# Substitutions in a minibinder against a YdhG-like domain-containing protein

The target is a YdhG-like domain-containing protein from Candidatus Lokiarchaeota archaeon.

Target sequence: MSKEVEKYLKKLSSPQKELSERLRFIIKSEFPEIEEKMKYGVPYYDNLFYIVGLKTSVNLGFSIKDLTPDEIALFQGTGKTTRHLKYEKVEDINEEKVRSLLHLVYNKSQLPKSD

Starting binder sequence: NEDEYFLDKFEKEVLSKLLKDISKKELEELLAAAVFYYFYSQGNDIDEEEMDEILKQVRGFSNKQIKKAIRKVMKKAENGLTFKDALKIIKEVR

The predicted pose of the binder on its target:
Amino acid sequence: MSKEVEKYLKKLSSPQKELSERLRFIIKSEFPEIEEKMKYGVPYYDNLFYIVGLKTSVNLGFSIKDLTPDEIALFQGTGKTTRHLKYEKVEDINEEKVRSLLHLVYNKSQLPKSD
Amino acid sequence: NEDEYFLDKFEKEVLSKLLKDISKKELEELLAAAVFYYFYSQGNDIDEEEMDEILKQVRGFSNKQIKKAIRKVMKKAENGLTFKDALKIIKEVR
């Protein structure tokens, strides 16, 4: 467990702190062996997911490099290598949807890149 | 204004306090995070290739260079910061 990630989370105001803690819990419970570190100034998970506390919201970030256009459309944003789901309230987190999308991205990342 | 308050507070709290307790690698990540913070606060998604290029360009910077780069990036961000702007600033500080 990264002490730097915990330091990041402690500095967040409500509701971003609770949002981020909930999303972190979902990620780590779904992938108990996932590598958690600070990267680009935010919590990152196996270079596939990230959590960003914003002024009034939290973004859960996802790598889209291995996804098809139809799969990318399940996410918000316009990024070239990552997209996100934005949350403003803890009750807006659909845990089943989050876990499903985490697995989509993770499973795609495990496929051979040469094909 | 809110942007000026954040820049001043960020400089005082982040640069002065963290420089005593962080490694050079962590400080380079902090510069990248400062650039990302301004991109992301405008609703942008992380562009990993751009962020990795920034980290590559700042590798080996002294603490003084990193502080100068962060201040310039934050100042430029008042008028909209692009990736090319960030790279230009980093190269000027090198």

All structures and binding outcomes described here are computed predictions, with no affinity measurements behind them.

## 1. Candidate L18D/E26H/D52W

In the starting binder, L18 in helix 1 grazes target K7, and E26 in helix 2 lies near the like-charged target E4. D52, in helix 3, hydrogen-bonds to and packs against target Y40.

The predicted effect of L18D/E26H/D52W is unfavorable for binding. No reliable complex emerges, so the new contacts are unknown. Tryptophan may fit poorly where the small aspartate sat, but the substitutions cannot be judged separately. The starting design remains the parent.

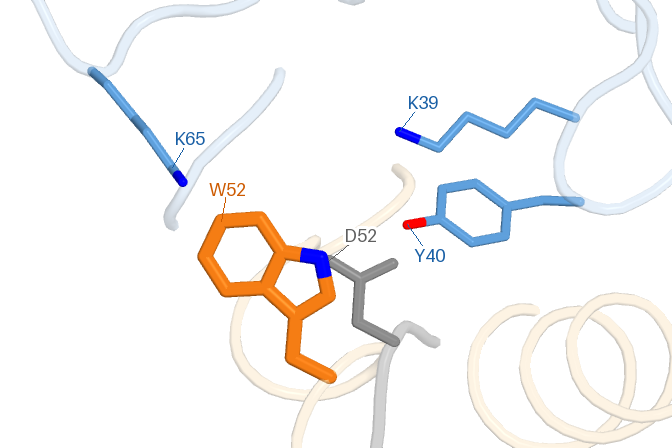
D52W near target K39, Y40 and K65, with the old side chain in gray, the new one in orange and target residues in blue. Each close-up shows one of several predicted models, with close polar atoms joined by dashes; the text follows the consensus of the predictions, so the two can differ.

## 2. Candidate L7G

Binder L7 lies in the N-terminal loop and has no consistent contact with the target.

Against the parent, L7G is predicted to give a better binder, and it is carried forward. G7 only brushes target K55, but contacts shift elsewhere. Binder F36 now packs on target Y40 and Y50, and binder Y40 hydrogen-bonds to target Y50. The repulsive pairing of binder E26 with target E4 disappears, as do hydrogen bonds from binder E29 and I46. A more flexible loop may let helix 2 settle against the target's aromatic residues.

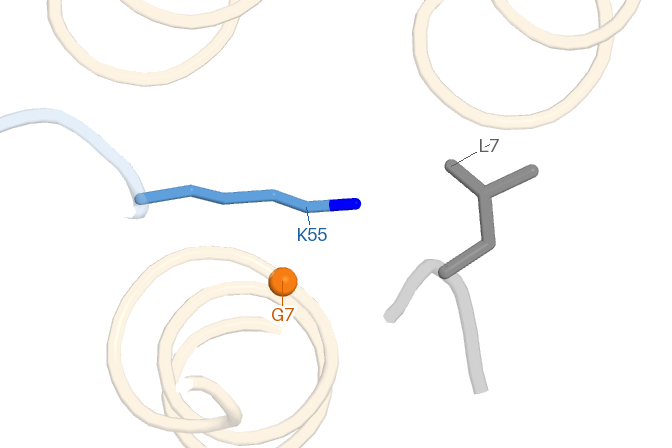
L7G near target K55, with the old binder laid onto the new pose.

## 3. Candidate D47T

Binder D47, in the loop between helices 2 and 3, lightly touches target K80 and T81.

Under D47T, interaction with the target is predicted to be disfavored, and the parent is kept. T47 retains only the light contact with target T81. Binder E48 gains a salt bridge to target K39, but binder D45 loses its hydrogen bond to the target T78 backbone and its packing on target T82 and R83. Removing a negative charge near a lysine may unsettle the loop.

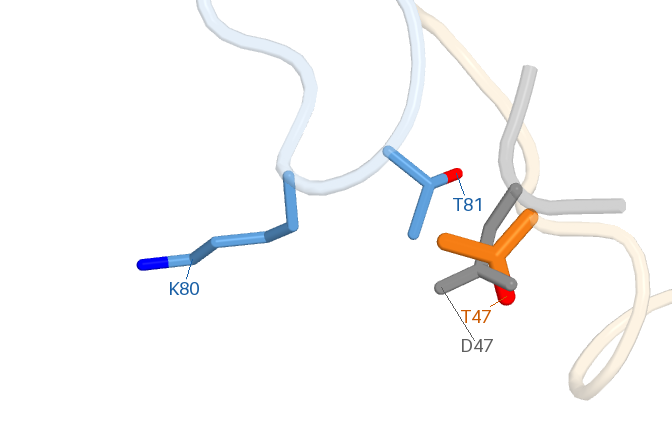
D47T beside target K80 and T81.

## 4. Candidate D3S/D45H/M51Q

Binder D3, near the N-terminus, has no lasting target contact, while M51 in helix 3 packs on target Y40. Loop residue D45 hydrogen-bonds to target H84 and the backbone of target T78 and G79, and packs on target G79, T82 and R83.

With D3S/D45H/M51Q, predicted binding goes down sharply, and the candidate is dropped. Its position on the target is uncertain. Histidine may be too large for the site of D45, and glutamine may pack less well than methionine on a tyrosine ring, though neither idea is tested alone.

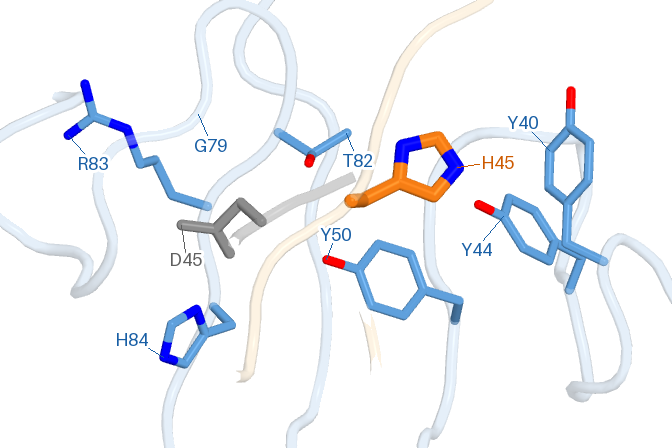
D45H with target Y40, Y44, Y50, G79, T82, R83 and H84.

## 5. Candidate I46R

Binder I46, in the same loop as D45, packs on target T82 and hydrogen-bonds to it through its own backbone.

The I46R variant's modelled engagement with the target fades greatly, so the parent stands. No dependable binding arrangement is found. A long, positive side chain probably suits this position poorly, since the adjoining target segment already carries K80 and R83.

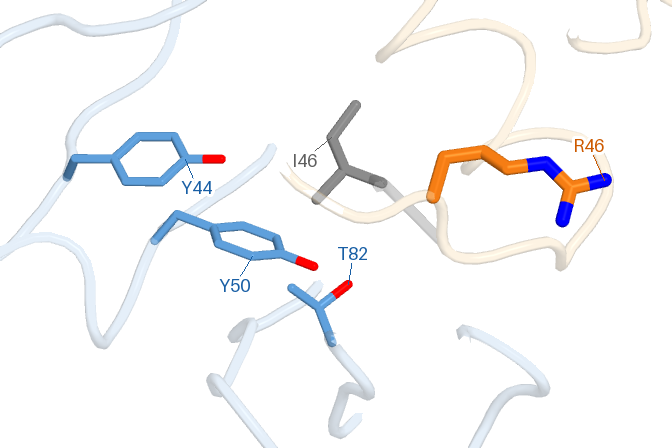
I46R near target Y44, Y50 and T82.

## 6. Candidate E48L

Binder E48, in helix 3, hydrogen-bonds to target Y44 and packs on target T82.

The computed effect of E48L is unfavorable for binding, and it is not retained. L48 merely skims target Y40, Y44, T81 and T82, although binder Y40 gains a hydrogen bond to target T82. The likely cost is that leucine cannot hydrogen-bond through its side chain and offers little packing in exchange.

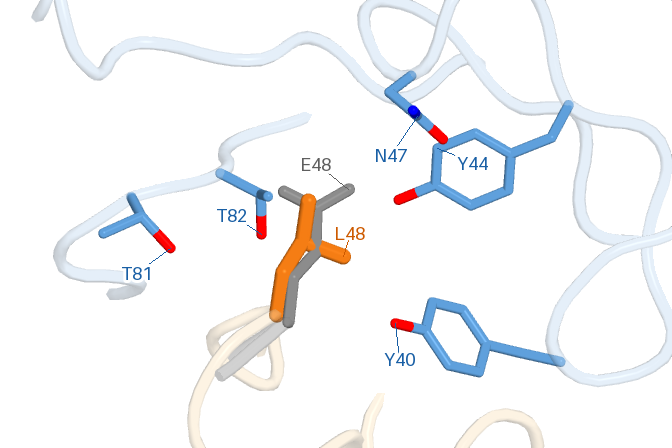
E48L among target Y40, Y44, N47, T81 and T82.

## 7. Candidate F6N/A33M/D52F

Binder F6, in the N-terminal loop, packs on target L12, G53 and L54. A33 in helix 2 makes glancing contact with target Y40 and G41, and D52 hydrogen-bonds to target Y40.

Relative to the parent, F6N/A33M/D52F is predicted to give a much poorer binder and is discarded. The complex cannot be modelled with confidence. Larger side chains at binder positions 33 and 52 might crowd target Y40, but their effects are inseparable from that of F6N.

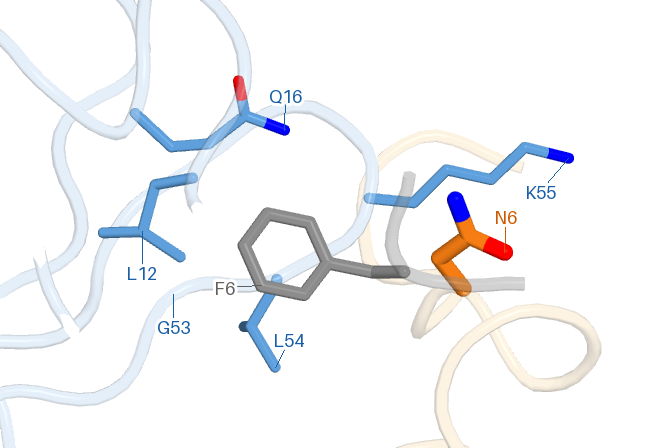
F6N near target L12, Q16, G53, L54 and K55.

## 8. Candidate D3L/A32V/I46V

Binder D3 makes no steady target contact, A32 in helix 2 packs on target Y40, and I46 meets target T82 through packing and a backbone hydrogen bond.

Under D3L/A32V/I46V, interaction with the target is expected to be disfavored, leaving the parent in place. L3 finds no regular partner, and V32 still packs on target Y40. V46 keeps the backbone bond but loses the packing, and binder D45 no longer packs on target T82 or R83. The shorter valine may loosen the loop, although the other substitutions could contribute.

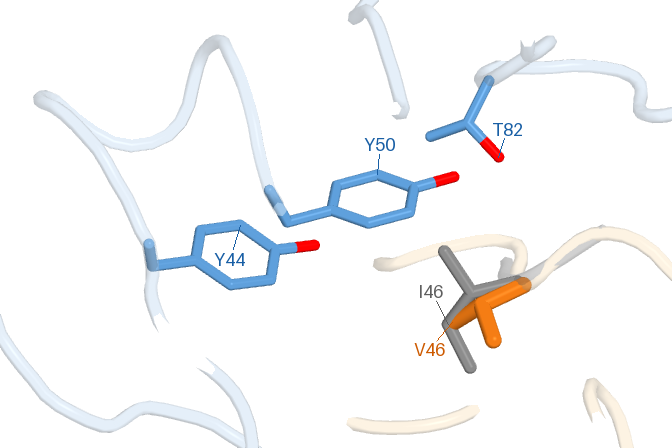
I46V near target Y44, Y50 and T82.

## 9. Candidate D45G/I46M/E48D

Binder D45 hydrogen-bonds to target T78, G79 and H84, and binder E48 to target Y44. Both residues, along with binder I46, pack on target T82.

With D45G/I46M/E48D, computed binding falls steeply, and the parent is retained. No trustworthy placement results. Glycine removes the polar side chain at position 45 and aspartate shortens the reach of position 48, so neighboring attachments may weaken together.

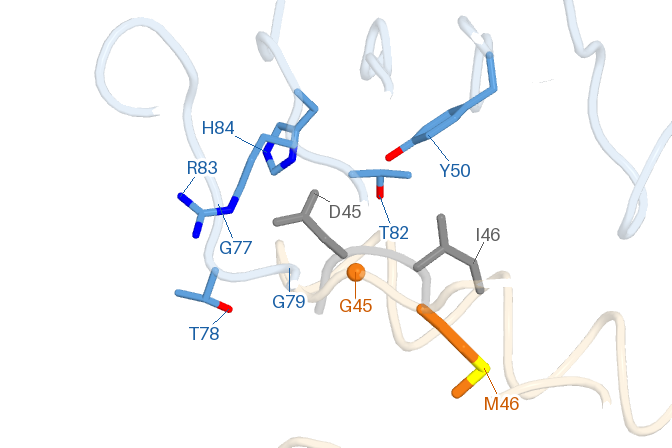
D45G and I46M with target Y50, G77, T78, G79, T82, R83 and H84.

## 10. Candidate D3F

Binder D3 sits in the N-terminal loop without a persistent partner on the target.

The D3F variant's engagement with the target is predicted to remain about steady, and the parent is unchanged. F3 packs on target L54, while binder Y37 gains a hydrogen bond to target Y8 and packing on target V42. The contacts do not explain why these additions bring no clear benefit.

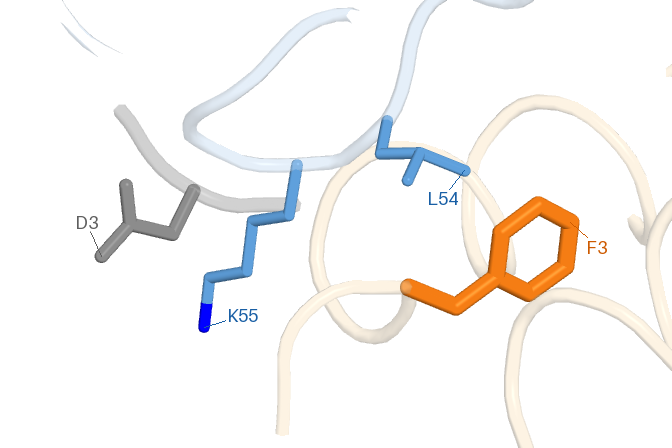
D3F near target L54 and K55, with the old binder superposed on the new pose.

## 11. Candidate Y40W/I46Q/D52L

Binder Y40, in helix 2, hydrogen-bonds to target Y50 and packs on target Y50, V52, L54 and N59. Binder I46 rests on target T82, and binder D52 hydrogen-bonds to the target's own Y40.

The predicted effect of Y40W/I46Q/D52L is strongly unfavorable for binding, and none of these changes is kept. The binder has no well-defined position on the target. Tryptophan may overfill its site, while I46Q makes a packing residue polar and D52L removes a hydrogen-bonding group. Any of them could be responsible.

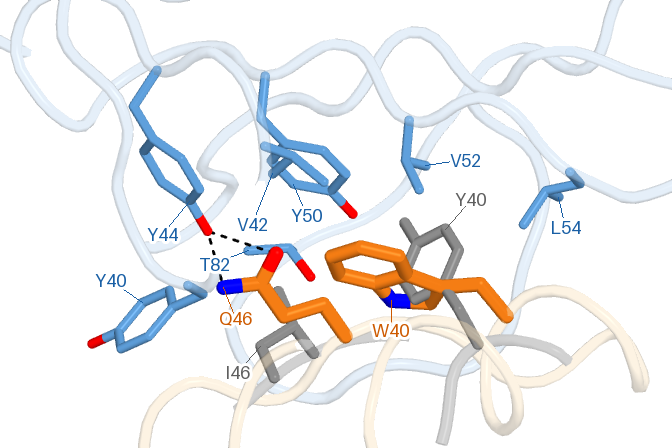
Binder Y40W and I46Q with target Y40, V42, Y44, Y50, V52, L54 and T82.

## 12. Candidate E2D/F6D/D45S

In the binder's N-terminal loop, E2 has no stable target contact and F6 packs on target L12, G53 and L54. Binder D45 hydrogen-bonds to target T78, G79 and H84 and packs on target G79, T82 and R83.

Against the parent, E2D/F6D/D45S is predicted to give a better binder, and it becomes the new parent. Neither D2 nor D6 touches the target consistently, and S45 hydrogen-bonds to the target T82 backbone. Binder E48 gains salt bridges to target K39 and K65. Binder Y40 loses its packing on target V52, and binder D52 its bond to target Y40.

The small serine may let the loop shift so that E48 reaches the lysines, though no substitution can be credited alone. The original contacts of F6 and D45 appear dispensable in this combination.

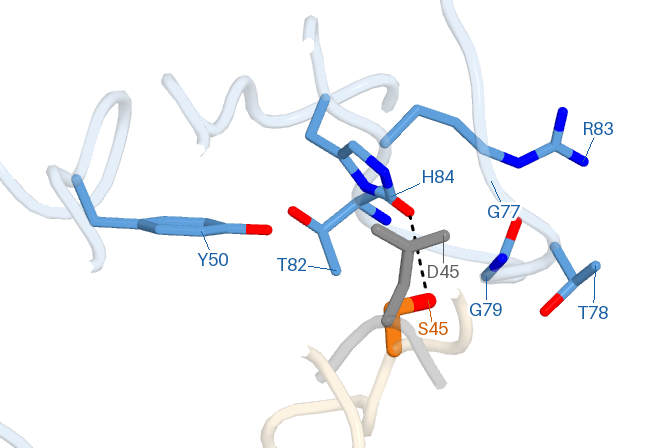
D45S with target Y50, G77, T78, G79, T82, R83 and H84.

## 13. Candidate K9G/F36L

Binder K9, in helix 1, hydrogen-bonds to the backbone of target K11. F36, in helix 2, packs on target Y40, V42, Y44, Y50 and V52.

Under K9G/F36L, interaction with the target is predicted to be strongly disfavored, so the parent stays. G9 has no sustained contact, and L36 packs only on target V42 and V52. Binder A32 and A33 gain contacts around target Y40 and G41, apparently without compensating. Either the lost tyrosine packing or a helix weakened by glycine could explain the result.

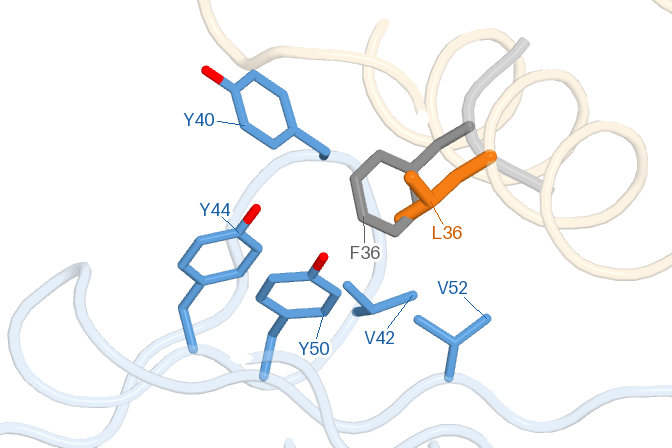
F36L, from the K9G/F36L candidate, among target Y40, V42, Y44, Y50 and V52.

## 14. Candidate F36L

Here binder K9 is left intact, and the only change is at F36, whose ring lies against target Y40, V42, Y44, Y50 and V52.

With F36L alone, predicted binding goes down sharply, and the substitution is not adopted. Leucine again keeps the valine contacts and loses the tyrosines, while binder Y40 regains packing on target V52. F36L is therefore sufficient for a large predicted loss. Hydrophobicity alone seems inadequate here, probably because a broad, flat ring is needed to reach the tyrosines.

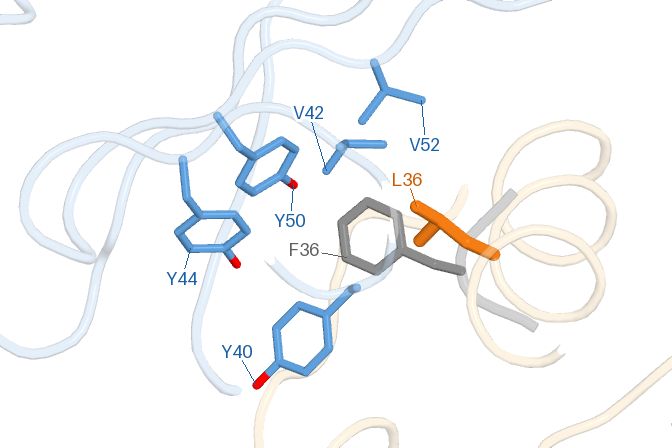
F36L as a single substitution among target Y40, V42, Y44, Y50 and V52.

## 15. Candidate E4I/Y40N

Binder E4, in the N-terminal loop, has no regular target contact. Binder Y40 hydrogen-bonds to target Y50 and packs on target Y50 and L54.

The E4I/Y40N variant's engagement with the target is predicted to intensify, making it the new parent. I4 also lacks a steady partner. N40 keeps the hydrogen bond to target Y50, packs on target V52 and bonds through its backbone to target N59. Binder S45 adds a hydrogen bond to target T82, while binder D47 loses its contacts with target K80 and its bond to the target T81 backbone. The compact asparagine may let helix 2 sit closer, although a contribution from E4I cannot be excluded.

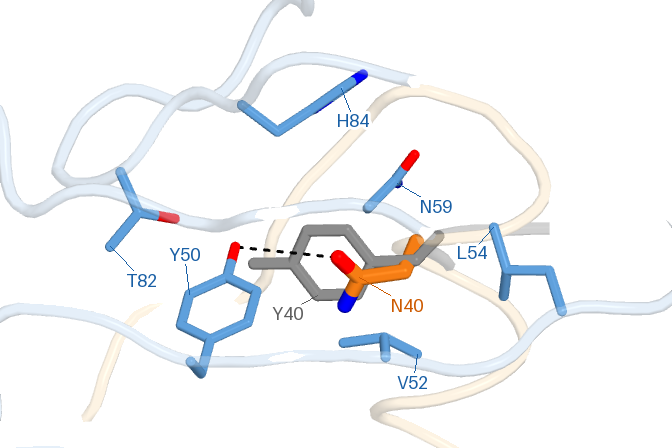
Binder Y40N with target Y50, V52, L54, N59, T82 and H84.

## 16. Candidate Y37R

Binder Y37, in helix 2, packs on target L54 and hydrogen-bonds to the backbone of target K55.

The modelled effect of Y37R is unfavorable for binding, and the parent is kept. R37 still packs on target L54 but bonds to the target G53 backbone instead, and binder E13 loses its salt bridge to target K11. A flexible, positive side chain may be less suitable than tyrosine close to the target's lysines.

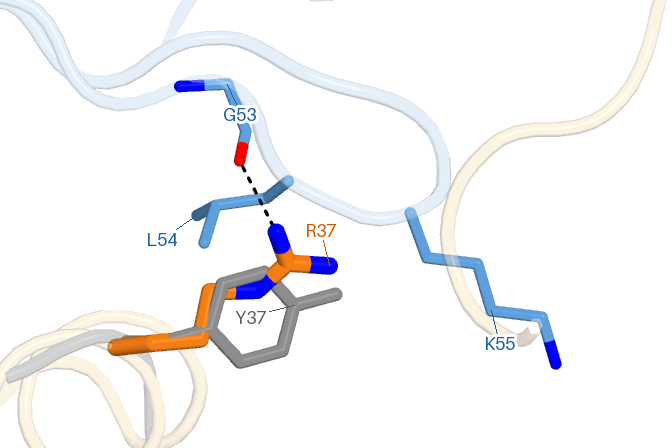
Y37R beside target G53, L54 and K55.

## Final design and what the predictions favor

The best design is candidate 15, which accumulates E2D/E4I/F6D/L7G/Y40N/D45S. It is predicted to bind far better than the starting design, with a confidently modelled interface.

Final binder sequence: NDDIYDGDKFEKEVLSKLLKDISKKELEELLAAAVFYYFNSQGNSIDEEEMDEILKQVRGFSNKQIKKAIRKVMKKAENGLTFKDALKIIKEVR

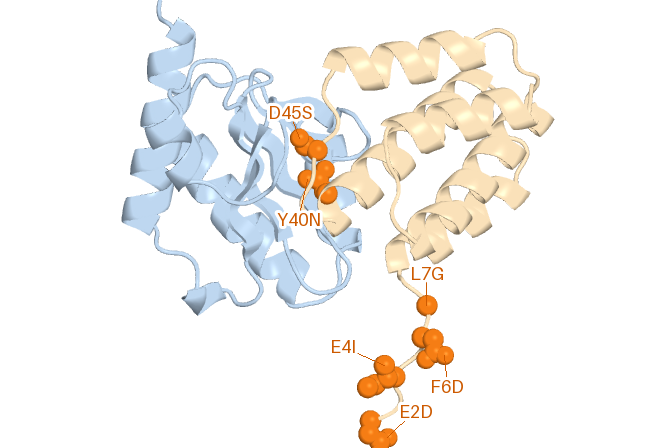
The final complex, with the target in pale blue, the binder in pale orange and side chains that differ from the start as orange spheres.

The predictions favor an aromatic anchor at binder position 36, where phenylalanine covers target Y40, V42, Y44, Y50 and V52. Binder Y37 extends the packing to target L54, and binder M51 also rests on target Y40.

Around this core, compact polar side chains fare well. Binder N40 bonds to target Y50 and N59, and binder S45 to target T82, although each was introduced with other substitutions. Binder G43 and N44 add hydrogen bonds to target T78. Glutamates suit the target's lysines, with binder E48 paired to target K39 and binder E13 to target K11. In the binder's N-terminal loop, glycine is favored over leucine at position 7, whereas added packing from position 3 brings no clear gain.

The single substitutions to avoid in the binder are above all F36L and I46R, followed by Y37R, D47T and E48L. Large or hydrophobic residues at binder position 52 also merit caution, though they were tested only in combination.